Client: The target is the Retrovirus-related Pol polyprotein from transposon TNT 1-94-like beta-barrel domain-containing protein, from Phytophthora fragariae.

Target sequence: MHEMMGASGAGNYSDTKDESQKVVEVASYKPRRWDYDTGASTHIVGAKEYFVAYHEFEKPVEDIQGFAKGGQSPALGVGVAALATDVGDGALTTIVLEEALFVPNANWNLYSVGLAMRQGFVERKNGRTGECKVYRSGTLVLRSKPAPNNVWDFEAHNA

Starting minibinder: MELIYSFIRRSTGAEYEVYELPDNLVELIIRHRDKERTFILPRSKFERLLEILGRNEDIEIRRRRR

Consultant: Every structure and every effect on binding discussed here is computed rather than measured.

Client: Is the binder's L49F variant a stronger binder?

Consultant: No, it's predicted to be weaker. Leu49, in the binder's helix, rests against target Val52, Val80 and Val96, as does phenylalanine. Binder Lys45 gains contacts with target Phe51 and Val52, but binder Leu53 leaves target Val96, and binder Asp58 loses its salt bridge to target Arg136. The larger ring may disturb the helix's fit.

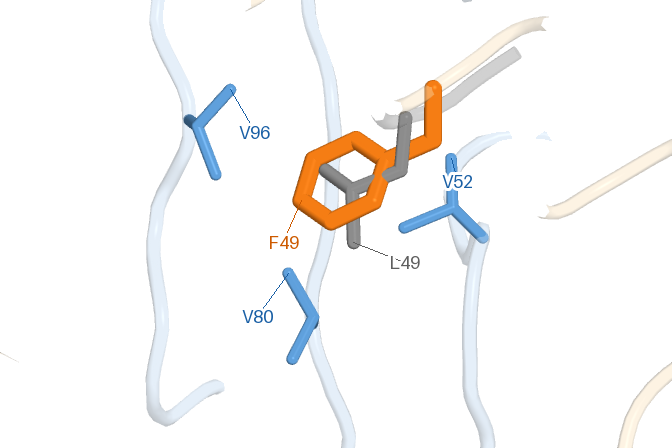
L49F beside target Val52, Val80 and Val96, with the old side chain gray, the new one orange and target residues blue. Only one of the repeated predictions is pictured each time, with dashes for its possible hydrogen bonds; the text counts only contacts that most of the models share.

Client: Quick sanity check on E47R with L49I: gain, loss, or wash?

Consultant: A large predicted loss, with no reliable placement on the target. In the binder's helix, Glu47 has no steady target contact, whereas Leu49 meets the target's valines. That makes L49I the likelier cause, though this pair alone can't establish it.

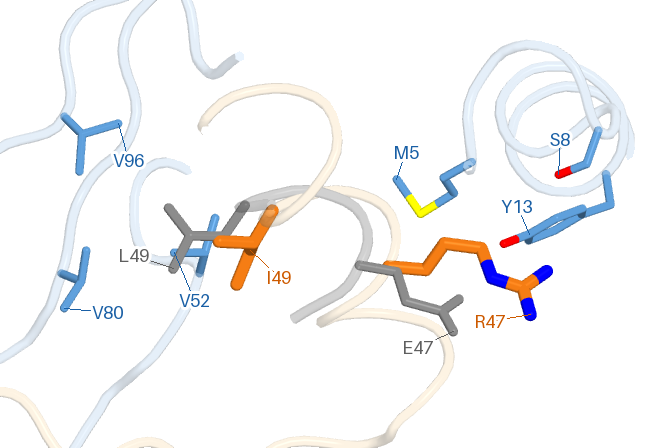
E47R and L49I laid onto the baseline pose, with target residues including Val52, Val80 and Val96.

Client: What happens to affinity when R33F and K45E are introduced?

Consultant: Predicted affinity falls sharply, and the bound arrangement becomes uncertain. In the baseline, the binder's loop residue Arg33 grazes target Arg118, and its helical Lys45 grazes target Phe51 and Val52. Such faint contacts don't explain the drop.

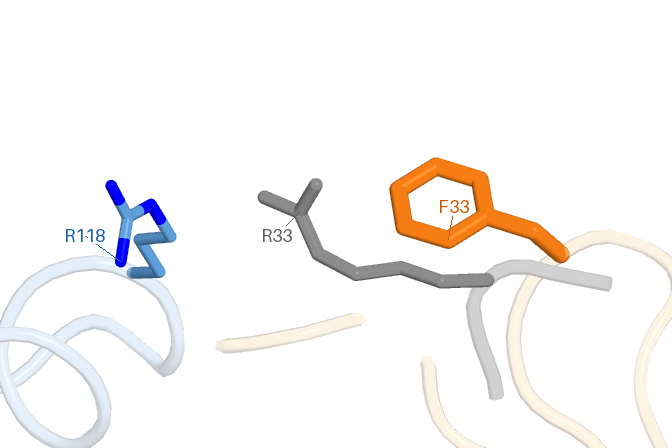
R33F laid onto the baseline pose near target Arg118.

Client: Does N24D make a stronger binder?

Consultant: No, it's predicted to bind about as well. Neither asparagine nor aspartate in this binder loop steadily touches the target, which probably explains the indifference. The starting design remains the baseline.

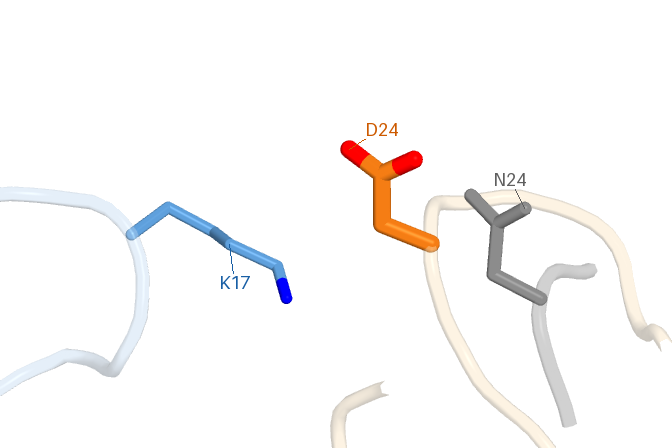
N24D with target Lys17.

Client: I52S plus N56S: gain, loss, or wash?

Consultant: A large computed loss, leaving no dependable pose. On the baseline's helix, Ile52 lies against target Val96 and Asn56 hydrogen-bonds to the backbone of target Thr94. Small, polar serines could sacrifice both hydrophobic coverage and reach, but their effects aren't separated here.

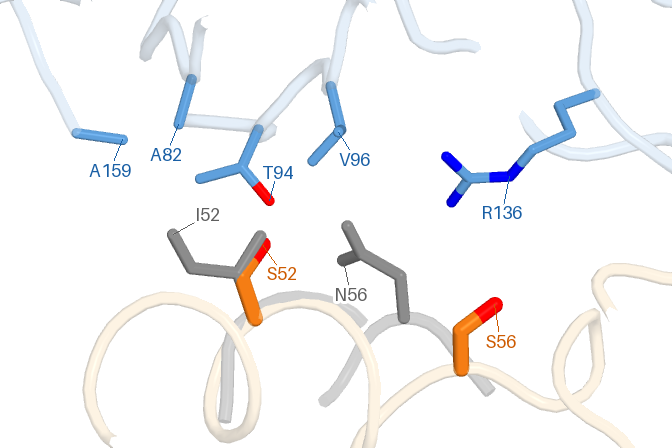
I52S and N56S laid onto the baseline pose around target Thr94 and Val96.

Client: What happens to affinity with L41W and D58N?

Consultant: Modelled affinity plunges, and no convincing complex emerges. Leu41, on the binder's fourth strand, contacts target Ala53, while binder loop residue Asp58 pairs with target Arg136. Tryptophan may crowd the first site, and asparagine removes the charge at the second. Either could matter.

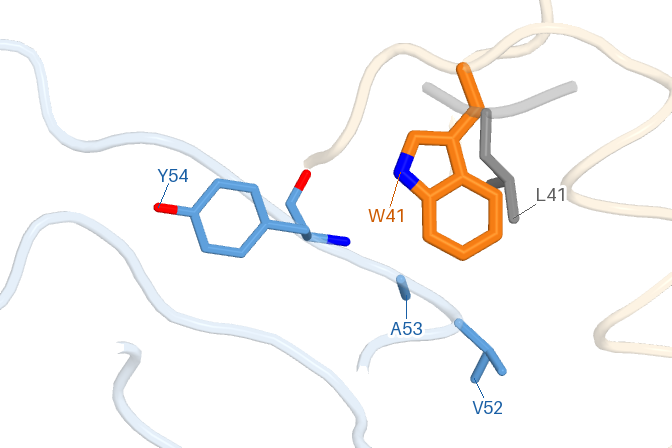
L41W beside target Val52, Ala53 and Tyr54.

Client: Is the Y16E variant stronger?

Consultant: No, it's predicted to be far weaker, and its position is unresolved. Tyr16, on the binder's second strand, leans on and hydrogen-bonds to target Glu98. Glutamate removes the ring and the donor hydroxyl, and probably repels that acidic partner.

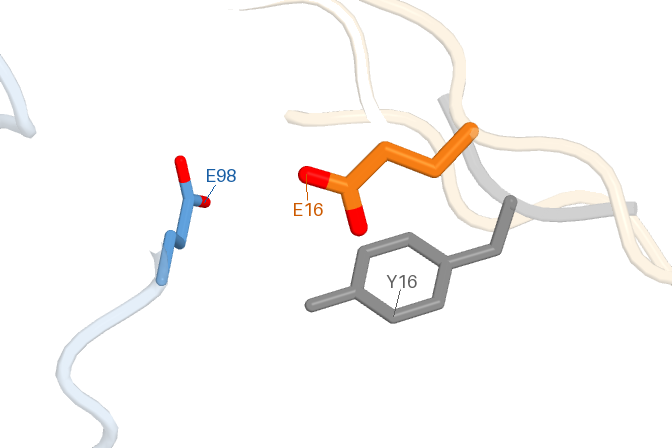
Y16E beside target Glu98.

Client: And L49I alone: gain, loss, or wash?

Consultant: A large predicted loss, again without a reliable pose, so E47R isn't needed for the earlier drop. Isoleucine matches leucine in size but branches nearer the backbone. Fitting against target Val52, Val80 and Val96 apparently depends on shape as well as hydrophobicity.

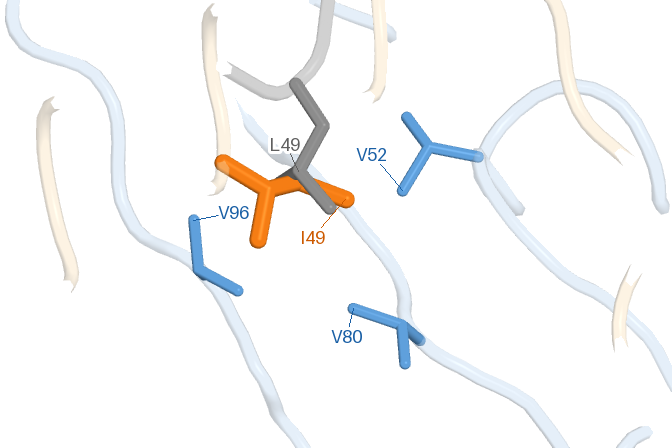
L49I beside target Val52, Val80 and Val96.

Client: What does I52P do to affinity?

Consultant: Expected affinity falls steeply, with no settled binding mode. Binder Ile52 normally covers target Val96. Proline offers less reach and lacks the backbone hydrogen a helix needs, so it may distort the surrounding surface too.

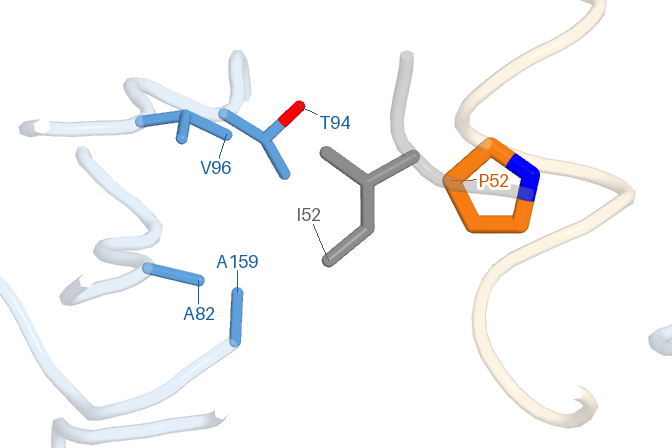
I52P laid onto the baseline pose near target Ala82, Thr94, Val96 and Ala159.

Client: Do I30R and L49M make a stronger binder?

Consultant: No, the prediction is a far weaker one that can't be placed with confidence. Ile30, on the binder's third strand, just brushes target Val80. Arginine would bring charge toward that nonpolar patch, while methionine reshapes the sensitive binder position 49. The blame can't be divided.

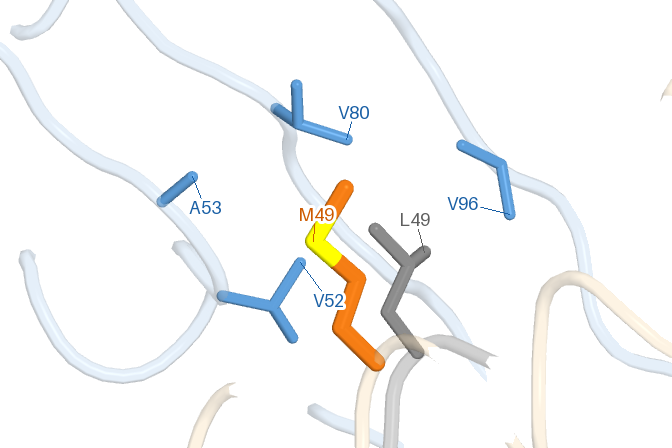
L49M beside target Val52, Ala53, Val80 and Val96.

Client: Quick check on E47P with E51D: gain, loss, or wash?

Consultant: A predicted loss. Neither binder position steadily touches the target before or after, but both replacements suit a helix less well, which may explain why the pose shifts. Binder Ile52 and Ile59 gain hydrophobic contacts, while binder Arg9 and Leu49 stop packing against target Val96, and binder Lys35 loses its salt bridge to target Glu99.

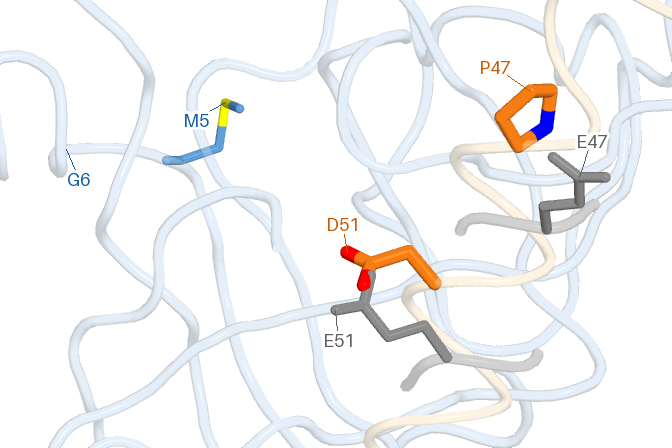
E47P and E51D with target Met5 and Gly6.

Client: What happens to affinity with I30M?

Consultant: Computed affinity falls. Methionine turns a glancing contact with target Val80 into packing against both Val80 and Glu98, while binder Ser11 leaves target Arg136. The contacts don't clearly explain the decline. The baseline is still the starting design.

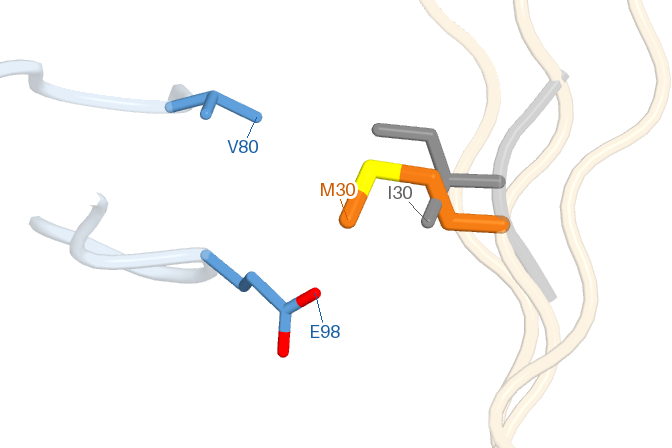
I30M beside target Val80 and Glu98.

Client: Is the N56A variant a stronger binder?

Consultant: Yes, it's predicted to be stronger, and it becomes the baseline. Alanine gives up the hydrogen bond to target Thr94 and only skims target Arg136, whose salt bridge with binder Asp58 also disappears. Contacts don't account for the gain, but alanine's greater preference for a helix might.

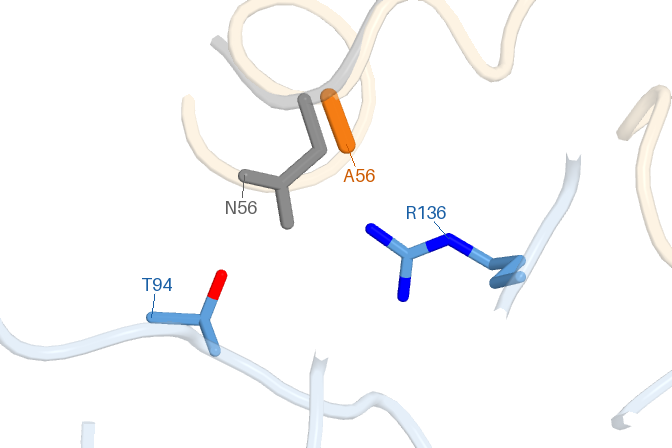
N56A with target Thr94 and Arg136.

Client: Adding L53W: gain, loss, or wash?

Consultant: A modelled loss, so it isn't kept. The binder's helical Leu53 sits against target Val96, whereas tryptophan hardly meets Val96 or Glu98. The pose shifts, and despite some new contacts elsewhere, binder Arg9 loses its hydrogen bond to target Val96 and its packing against both residues. The ring is probably too bulky.

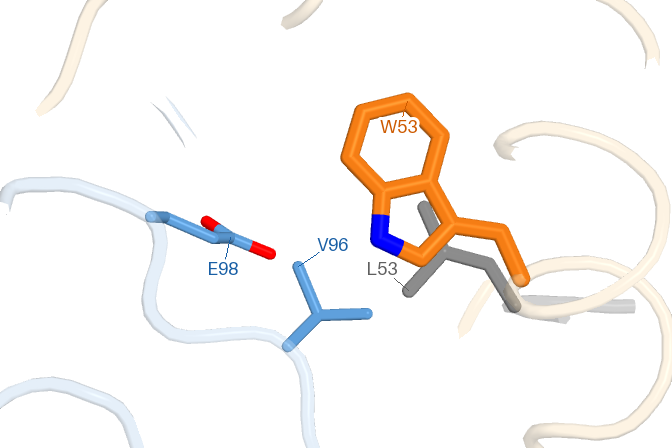
L53W near target Val96 and Glu98, with the old binder laid onto the new pose.

Client: What happens to affinity when T12K is introduced?

Consultant: Predicted affinity rises, and T12K joins N56A in the baseline. Binder loop residue Thr12 hydrogen-bonds to target Glu98 and touches Gln119, while lysine only brushes the target from Met117 to Gly120. However, binder Arg10 gains a backbone hydrogen bond to target Arg136, and binder His32 and Arg33 engage target Arg118. Although binder Ser11 leaves target Arg136, these neighboring gains may supply the benefit.

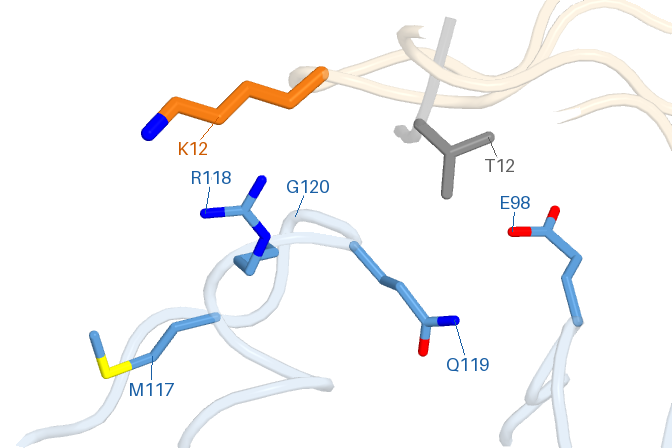
T12K with target Glu98 and Met117 through Gly120.

Client: Is the variant with R10M and K12M stronger?

Consultant: No, it's expected to be far weaker. In the binder loop, Met10 loses the backbone bond to target Arg136, while Met12 settles against target Glu98 and Gln119. Binder Ala56 and Glu57 pick up target Arg136, but binder Arg9 loses its packing and salt bridge with target Glu98. That may be the main cost, though neither mutation is isolated.

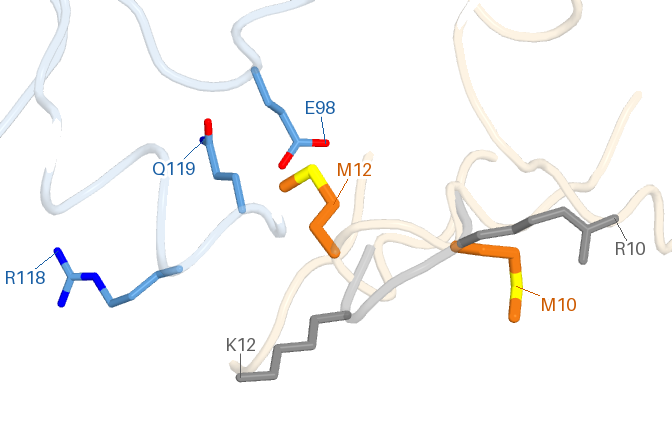
R10M and K12M near target Glu98, Arg118 and Gln119, with the old binder laid onto the new pose.

Client: L28M with F39Y: gain, loss, or wash?

Consultant: A predicted gain, and both enter the baseline. On the binder's third strand, Met28 keeps leucine's light touch on target Ala53 and also grazes Val80. On its fourth, Tyr39 covers the same target residues as phenylalanine: Ala53, Tyr54, His55, Gly79 and Val80. The fit may be subtly better, but neither mutation can take sole credit.

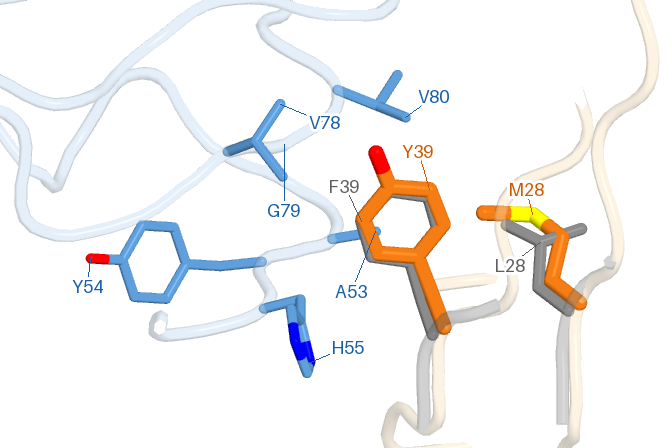
L28M and F39Y with target Ala53 through His55 and Val78 through Val80.

Client: What do A14S and Y39D do to affinity?

Consultant: Computed affinity drops heavily, leaving no trustworthy pose. Ala14, on the binder's second strand, scarcely reaches target Glu98, whereas binder Tyr39 covers a broad patch. Trading that ring for a small charged group is the likelier cause, though serine may contribute.

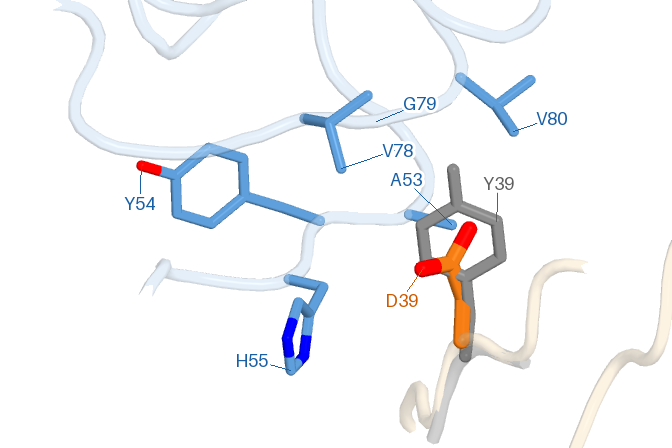
Y39D laid onto the baseline pose beside target Ala53 through His55 and Val78 through Val80.

Client: Is the R9V variant a stronger binder?

Consultant: No, it's predicted to be far weaker. Arg9, on the binder's first strand, hydrogen-bonds to the backbone of target Val96 and forms a salt bridge with target Glu98, packing against both. Valine merely grazes Glu98. Binder Lys12 takes over some of these contacts, but binder Arg10, Ile30 and His32 lose others. Arginine's reach and charge seem worth its proximity to the target's positive Arg136.

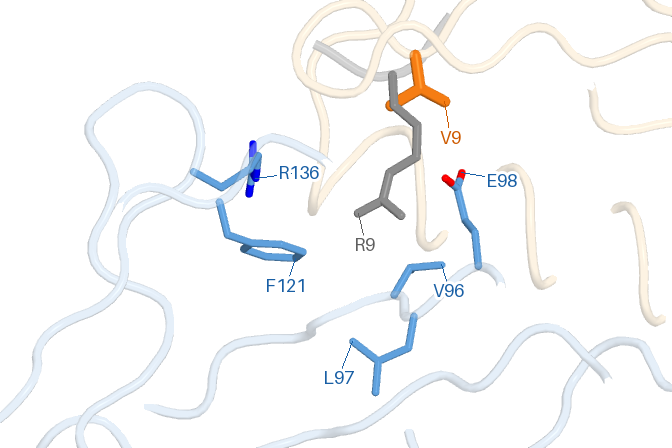
R9V with target residues including Val96, Glu98 and Arg136.

Client: Which design comes out best overall?

Consultant: The one carrying T12K, L28M, F39Y and N56A, which is predicted to bind far better than the start, with a confidently modelled interface.

Final sequence: MELIYSFIRRSKGAEYEVYELPDNLVEMIIRHRDKERTYILPRSKFERLLEILGRAEDIEIRRRRR

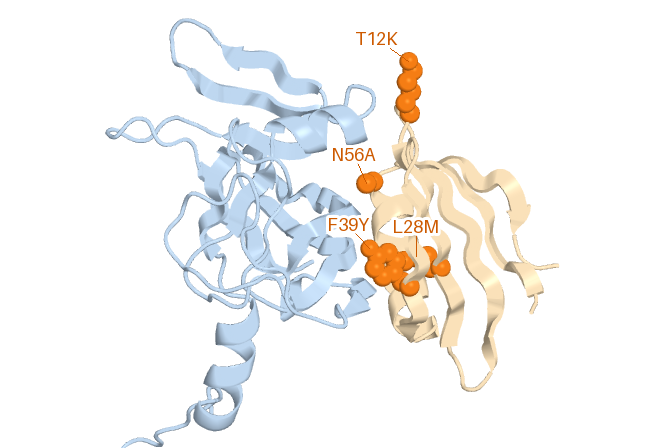
The final complex, with the target pale blue, the binder pale orange and the mutated side chains as orange spheres.

Client: What does this target want from a binder?

Consultant: The predictions favor hydrogen-bond donors and positive charge around its acidic residues: binder Arg9 and Tyr16 at target Glu98, and binder Lys35 at target Glu99. They also favor lysine at binder position 12, with its neighbors engaging target Arg118 and Arg136.

For the nonpolar surface, they favor an aromatic ring at binder position 39, over the patch around target Ala53 and Val80. On the binder's helix they prefer Leu49, Ile52 and Leu53, which together cover target Val52, Thr94 and Val96, and alanine at binder position 56.

On the binder, they disfavor bulky rings at 49 or 53, isoleucine at 49, methionine at 30, an acid at 16, a short nonpolar residue at 9, and proline in the helix. Added contacts alone don't ensure better predicted binding.